Side-chain swaps in a minibinder against an archaeal AbrB/MazE/SpoVT family protein

Target, an AbrB/MazE/SpoVT family DNA-binding domain-containing protein: MYFVERIQAQGPRQRKIAVPKKFWNEFPIGSYVKISLINEPDLFFVDRVQAQGKLQRRIPVPHKFWGEFPIGTFLKIEIMRRAP

Starting binder, 93 residues: QPSKNFKVVGSAPADVGPEILLEAVFQVVEAKGVKVSEKMKKEMIDFAEKFVKENEKKDDKVTTSLKVTLDGYPATLYVTKDGNEIESKLEVN

The site centred on the target strand from Leu43 to Arg48, which paired with the binder's first strand through backbone hydrogen bonds. The binder's first helix lay across target Tyr32, Phe44 and Met80, while its fourth strand reached target Lys64. All structures and changes in binding described here were computed, not measured.

Variant 1. Val28Asn, in the binder's first helix, had a neutral predicted influence on binding. Valine had packed against target Pro41 and Phe44, whereas asparagine hydrogen-bonded to target Lys34, Asp42 and the Pro41 backbone. The polar gains apparently balanced the lost packing, and the starting design remained the running best.

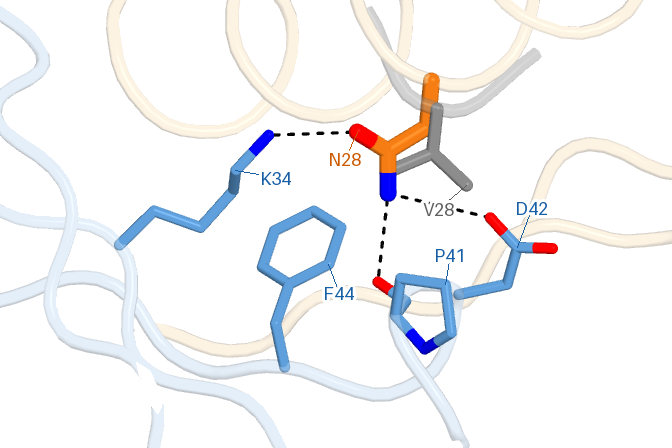
Val28Asn beside target Lys34, Pro41, Asp42 and Phe44, with the old side chain gray, the new one orange and target residues blue. In every panel, a dashed line is a polar contact in that particular model; the text goes by what most predictions agree on, which may be fewer bonds.

Variant 2. Asp15Asn, in a binder loop, retained the predicted affinity of the running best. Aspartate had made a salt bridge and a backbone hydrogen bond with target Arg48, which the uncharged asparagine only grazed. That pairing seemed to contribute little, and the swap was not kept.

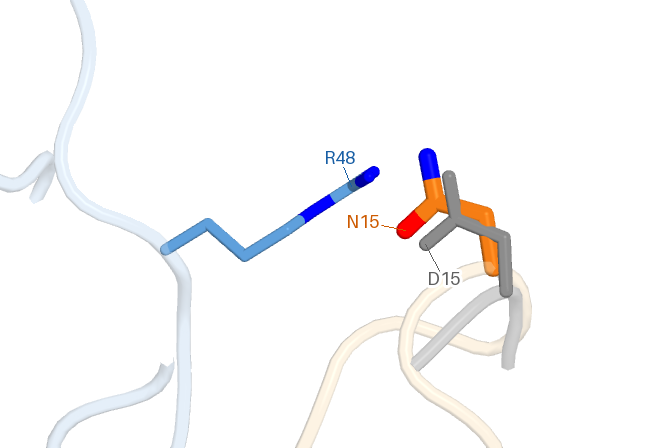
Asp15Asn beside target Arg48.

Variant 3. Ser11Met with Lys39Asp gave a binder predicted to be tighter than the running best. On the first strand, methionine kept serine's backbone bonds to target Phe44 and Val46. It gave up a hydrogen bond to target Lys64 but extended its packing from Phe65 to Leu43, Phe45 and Phe69. Binder position 39, in the second helix, made no lasting contact either way. Filling the hydrophobic pocket was the likelier cause, although this pair alone could not prove it. Both swaps were carried forward.

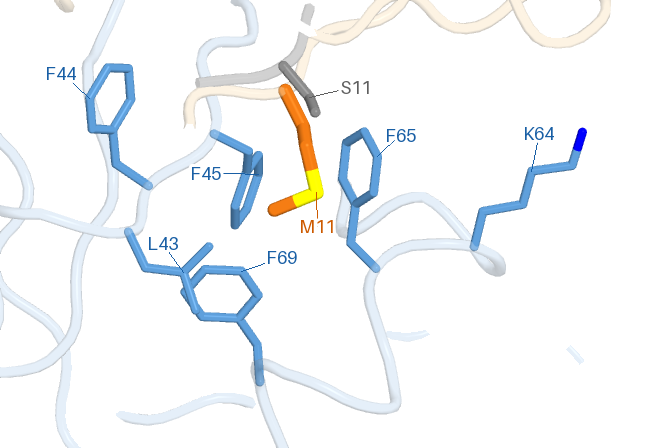
Ser11Met among target Leu43, Phe44, Phe45, Lys64, Phe65 and Phe69.

Variant 4. With Leu21Ala and Lys32Arg, both in the first helix, the binder was predicted to rank far below the running best. Leucine had rested on target Val46, which alanine scarcely reached, while arginine preserved lysine's salt bridge to target Asp42. Binder Met11 also lost target Leu43 and Phe69. A cavity left by leucine was a plausible but unproven cause, and the pair was dropped.

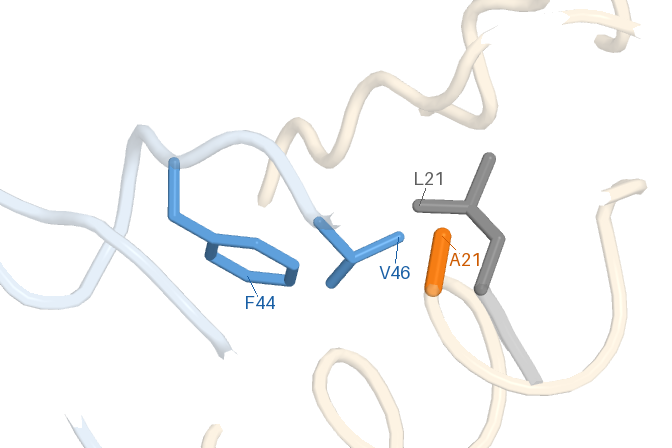
Leu21Ala beside target Phe44 and Val46.

Variant 5. Following Leu21Ile, the binder was expected to hold the target less tightly. Isoleucine lost the contact with target Val46 and only brushed Phe44, from which binder Val8 and Val28 also came away. Since the two side chains are the same size, leucine's shape probably mattered. Leu21 stayed.

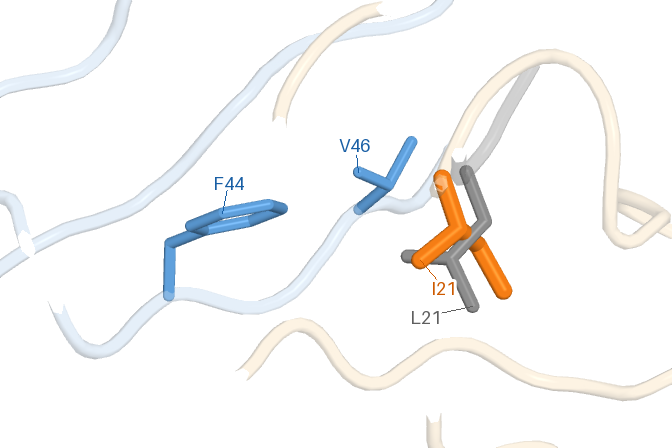
Leu21Ile beside target Phe44 and Val46.

Variant 6. Gln27Arg with Val28Asn, in the first helix, favored binding in the prediction. Glutamine had hardly met target Lys34 and Met80. Arginine formed a salt bridge with target Glu78, hydrogen-bonded to the Ile79 backbone and lay against Met80. Asparagine again traded Phe44 packing for hydrogen bonds to target Lys34, Asp42 and Pro41. Its earlier neutral result pointed toward arginine or the combination, though the background had since changed. This became the running best.

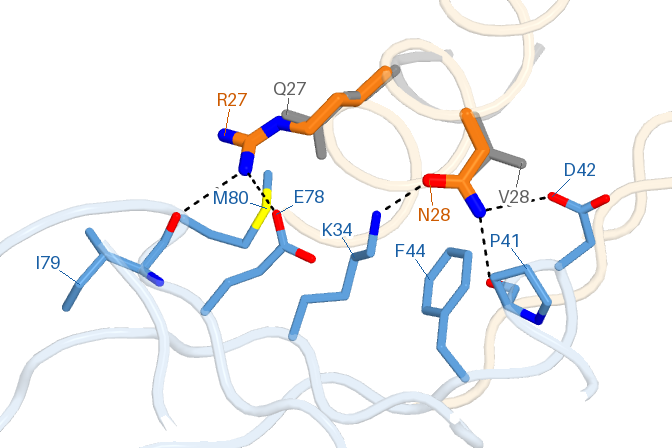
Gln27Arg and Val28Asn with target Lys34, Pro41, Asp42, Phe44, Glu78, Ile79 and Met80.

Variant 7. Lys7Glu with Ala12Tyr, on the first strand, greatly diminished predicted affinity. Binder position 7 stayed at the fringe of target Asp42, and tyrosine touched target Val46 as alanine had. However, binder Met11 lost target Leu43 and Phe69, and binder Val16 lost Val46. The bulky ring may have unseated the strand, or glutamate may have repelled Asp42. Neither was kept.

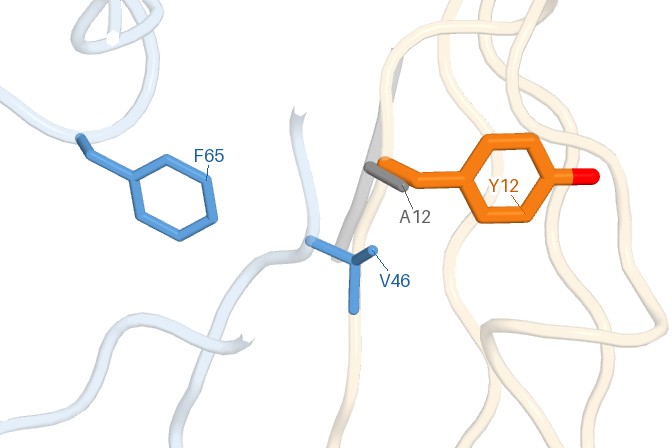
Ala12Tyr beside target Val46 and Phe65.

Variant 8. Met11Ser left the binder likely to be far looser than the running best. Serine kept the backbone pairing and the contact with target Phe65 but lost Leu43, Phe45 and Phe69. Binder Val16 and Leu21 also slipped off target Val46. This lone reversal supported methionine as the source of the gain in variant 3, and Met11 was retained.

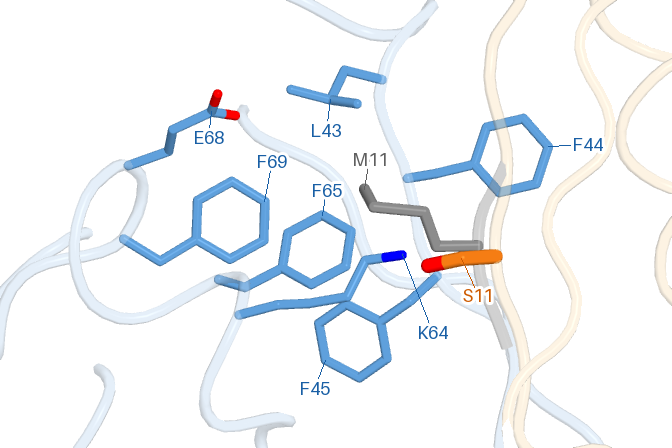
Met11Ser among target Leu43, Phe44, Phe45, Lys64, Phe65, Glu68 and Phe69.

Variant 9. With Ile20Trp and Glu85Phe, the modelled binder ranked below the running best. In the first helix, tryptophan kept isoleucine's contacts with target Tyr32, Met80 and Arg81 but missed Val46. On the fourth strand, phenylalanine lost glutamate's salt bridge to target Lys64, still touched Lys64 and Phe65, and reached Pro62, which binder Pro13 lost. Either ring may have crowded its neighbours, and both were discarded.

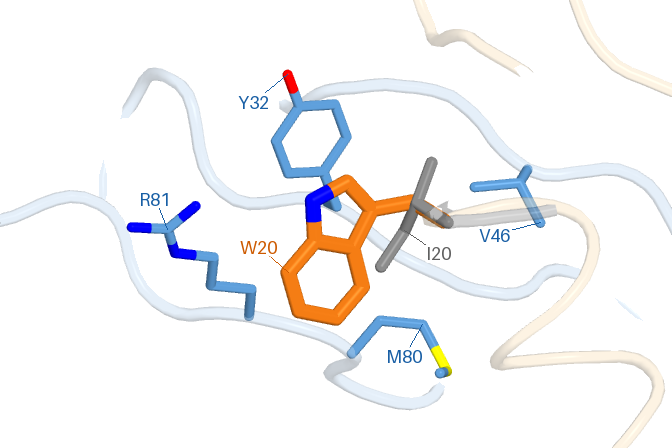
Ile20Trp beside target Tyr32, Val46, Met80 and Arg81.

Variant 10. Following Arg27Glu and Glu85Lys, the binder was expected to bind about as tightly as the running best. Glutamate exchanged arginine's contacts with target Glu78, Ile79 and Met80 for a salt bridge to Lys34. Lysine replaced the salt bridge to target Lys64 with a hydrogen bond to its backbone. Either both positions tolerated charge reversal or the effects cancelled. The running best was unchanged.

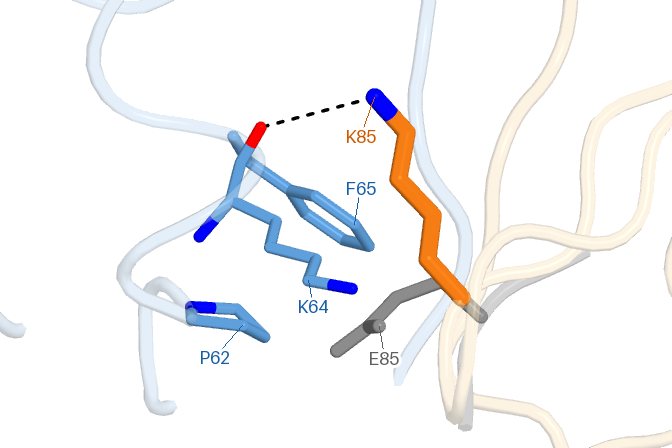
Glu85Lys beside target Pro62, Lys64 and Phe65.

Variant 11. Leu21Ile with Arg27Ser disfavored predicted binding. Isoleucine again missed target Val46, and the short serine lost all of arginine's target contacts. Because Leu21Ile had been unfavorable alone, the cost of serine remained unclear. Neither swap was adopted.

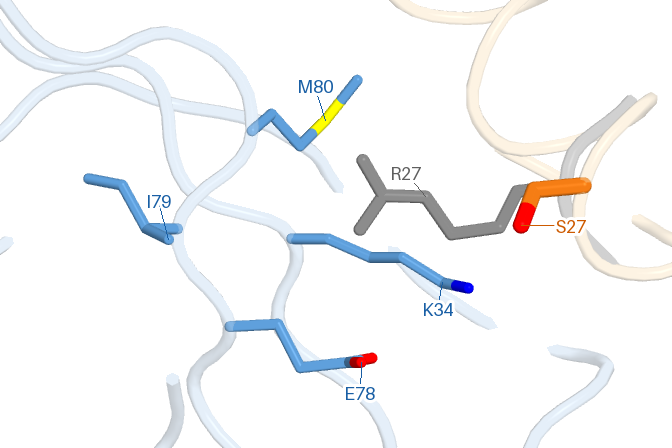
Arg27Ser near target Lys34, Glu78, Ile79 and Met80.

Variant 12. Glu85Ala improved predicted affinity over the running best. Alanine gave up the packing and salt bridge with target Lys64 and touched only Phe65. The contacts did not explain the gain, but burying glutamate beside an aromatic ring may have cost more than its salt bridge repaid. The swap was carried forward.

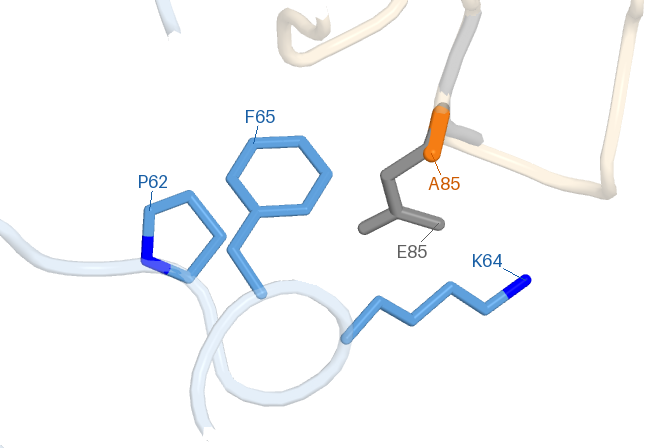
Glu85Ala beside target Pro62, Lys64 and Phe65.

Variant 13. Met11Val made a binder likely to be much looser than the running best. Valine preserved the backbone bonds and the target Phe65 contact but lost Leu43, Phe45, Glu68 and Phe69. It is hydrophobic and suits strands, yet it fared like serine, suggesting that the pocket required reach. Methionine stayed.

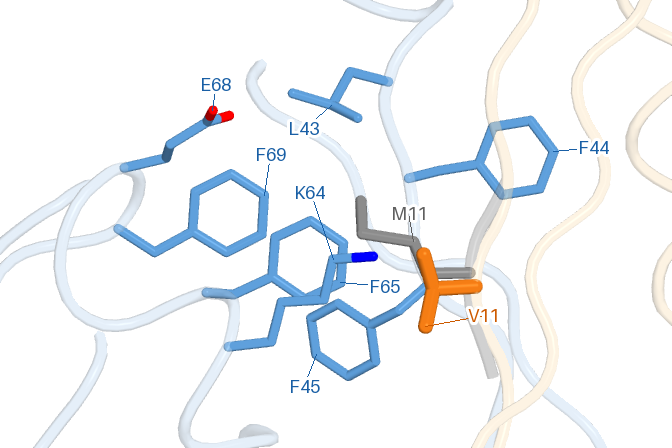
Met11Val among target Leu43, Phe44, Phe45, Lys64, Phe65, Glu68 and Phe69.

Variant 14. With Ser3Asn and Val8Ile, the binder was predicted to rank alongside the running best. Binder position 3, in a loop, had no stable target contact before or after. On the first strand, isoleucine met target Asp42 and Phe44 just as valine had, so its extra carbon apparently added little. The pair was not kept.

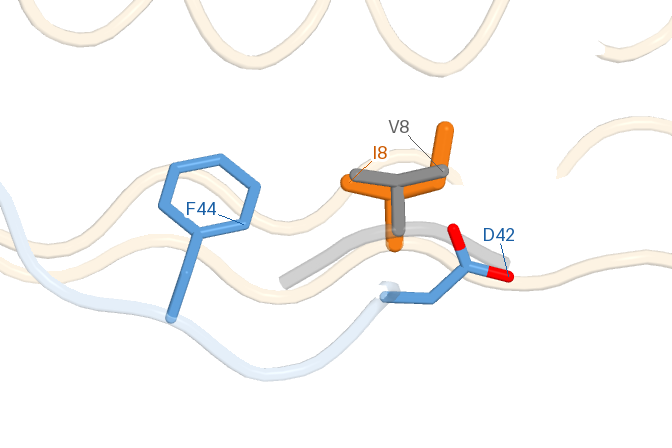
Val8Ile beside target Asp42 and Phe44.

Variant 15. Following Ile20Leu, the binder was expected to hold the target as tightly as the running best. Leucine kept target Tyr32, Val46 and Met80 and lost only Arg81. This patch seemed to accept either isomer, unlike the spot at binder position 21. Ile20 remained.

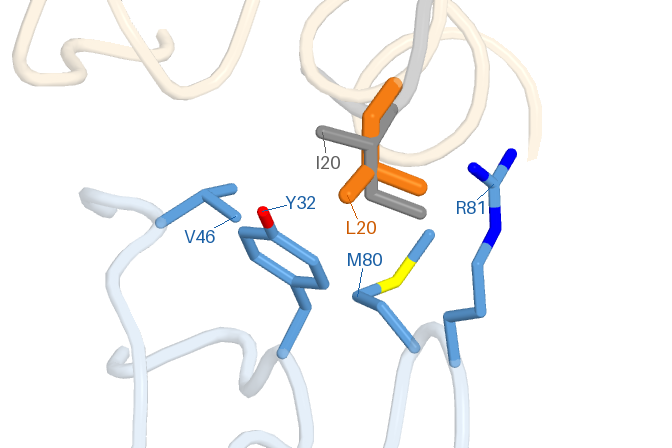
Ile20Leu beside target Tyr32, Val46, Met80 and Arg81.

Variant 16. Lys7Tyr with Val9Ser, on the first strand, strongly disfavored binding in the prediction. Tyrosine, like lysine, hardly engaged target Asp42. Serine kept valine's backbone bonds to target Asp42 and Phe44 but lost its packing against Leu43. Binder Met11 and Leu21 also lost target Phe45 and Val46, respectively. A polar side chain at position 9 may have loosened the hydrophobic seam, though an effect of tyrosine could not be excluded. Both were dropped.

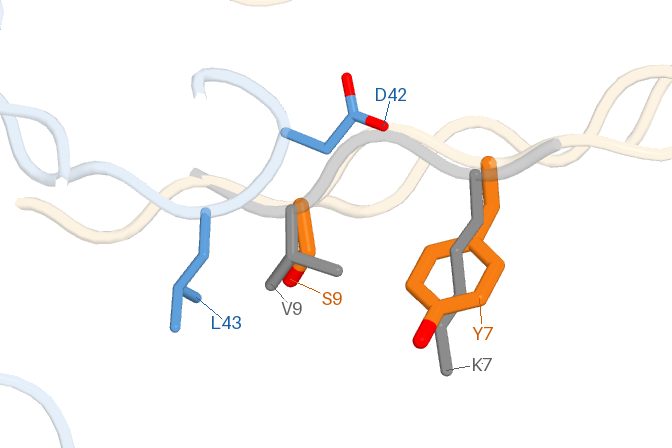
Val9Ser and Lys7Tyr beside target Asp42 and Leu43.

The best design overall was variant 12, carrying Ser11Met, Gln27Arg, Val28Asn, Lys39Asp and Glu85Ala. It was predicted to bind far better than the start, with a confidently modelled interface.

Final binder: QPSKNFKVVGMAPADVGPEILLEAVFRNVEAKGVKVSEDMKKEMIDFAEKFVKENEKKDDKVTTSLKVTLDGYPATLYVTKDGNAIESKLEVN

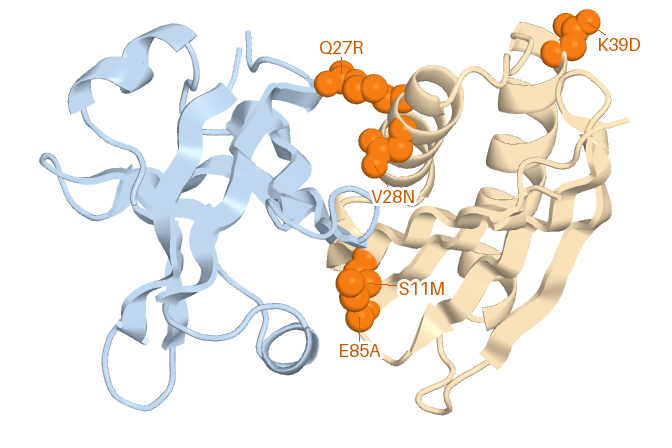
The whole final complex, with the target pale blue, the binder pale orange and side chains that differ from the start as orange spheres.

For this target, the predictions favored a binder strand paired through positions 9 and 11 with the backbone of target Asp42, Phe44 and Val46, and backed by hydrophobic packing. The clearest preferences were for a long, flexible methionine at binder position 11, reaching target Leu43, Phe45, Phe65 and Phe69, and for leucine at 21 against target Val46. Binder position 20 took isoleucine or leucine, and 85 favored a small alanine beside target Phe65. Binder Arg27 and Asn28 helped as a pair, facing target Glu78 and the polar groups around Lys34 and Asp42. Salt bridges to target Arg48, or from binder position 85 to target Lys64, appeared dispensable.

The predictions argued against short side chains at binder position 11 and isoleucine at 21. On the weaker evidence of paired swaps, they also disfavored alanine at 21, serine at 9, replacing Lys7, and large aromatic rings at 12, 20 or 85.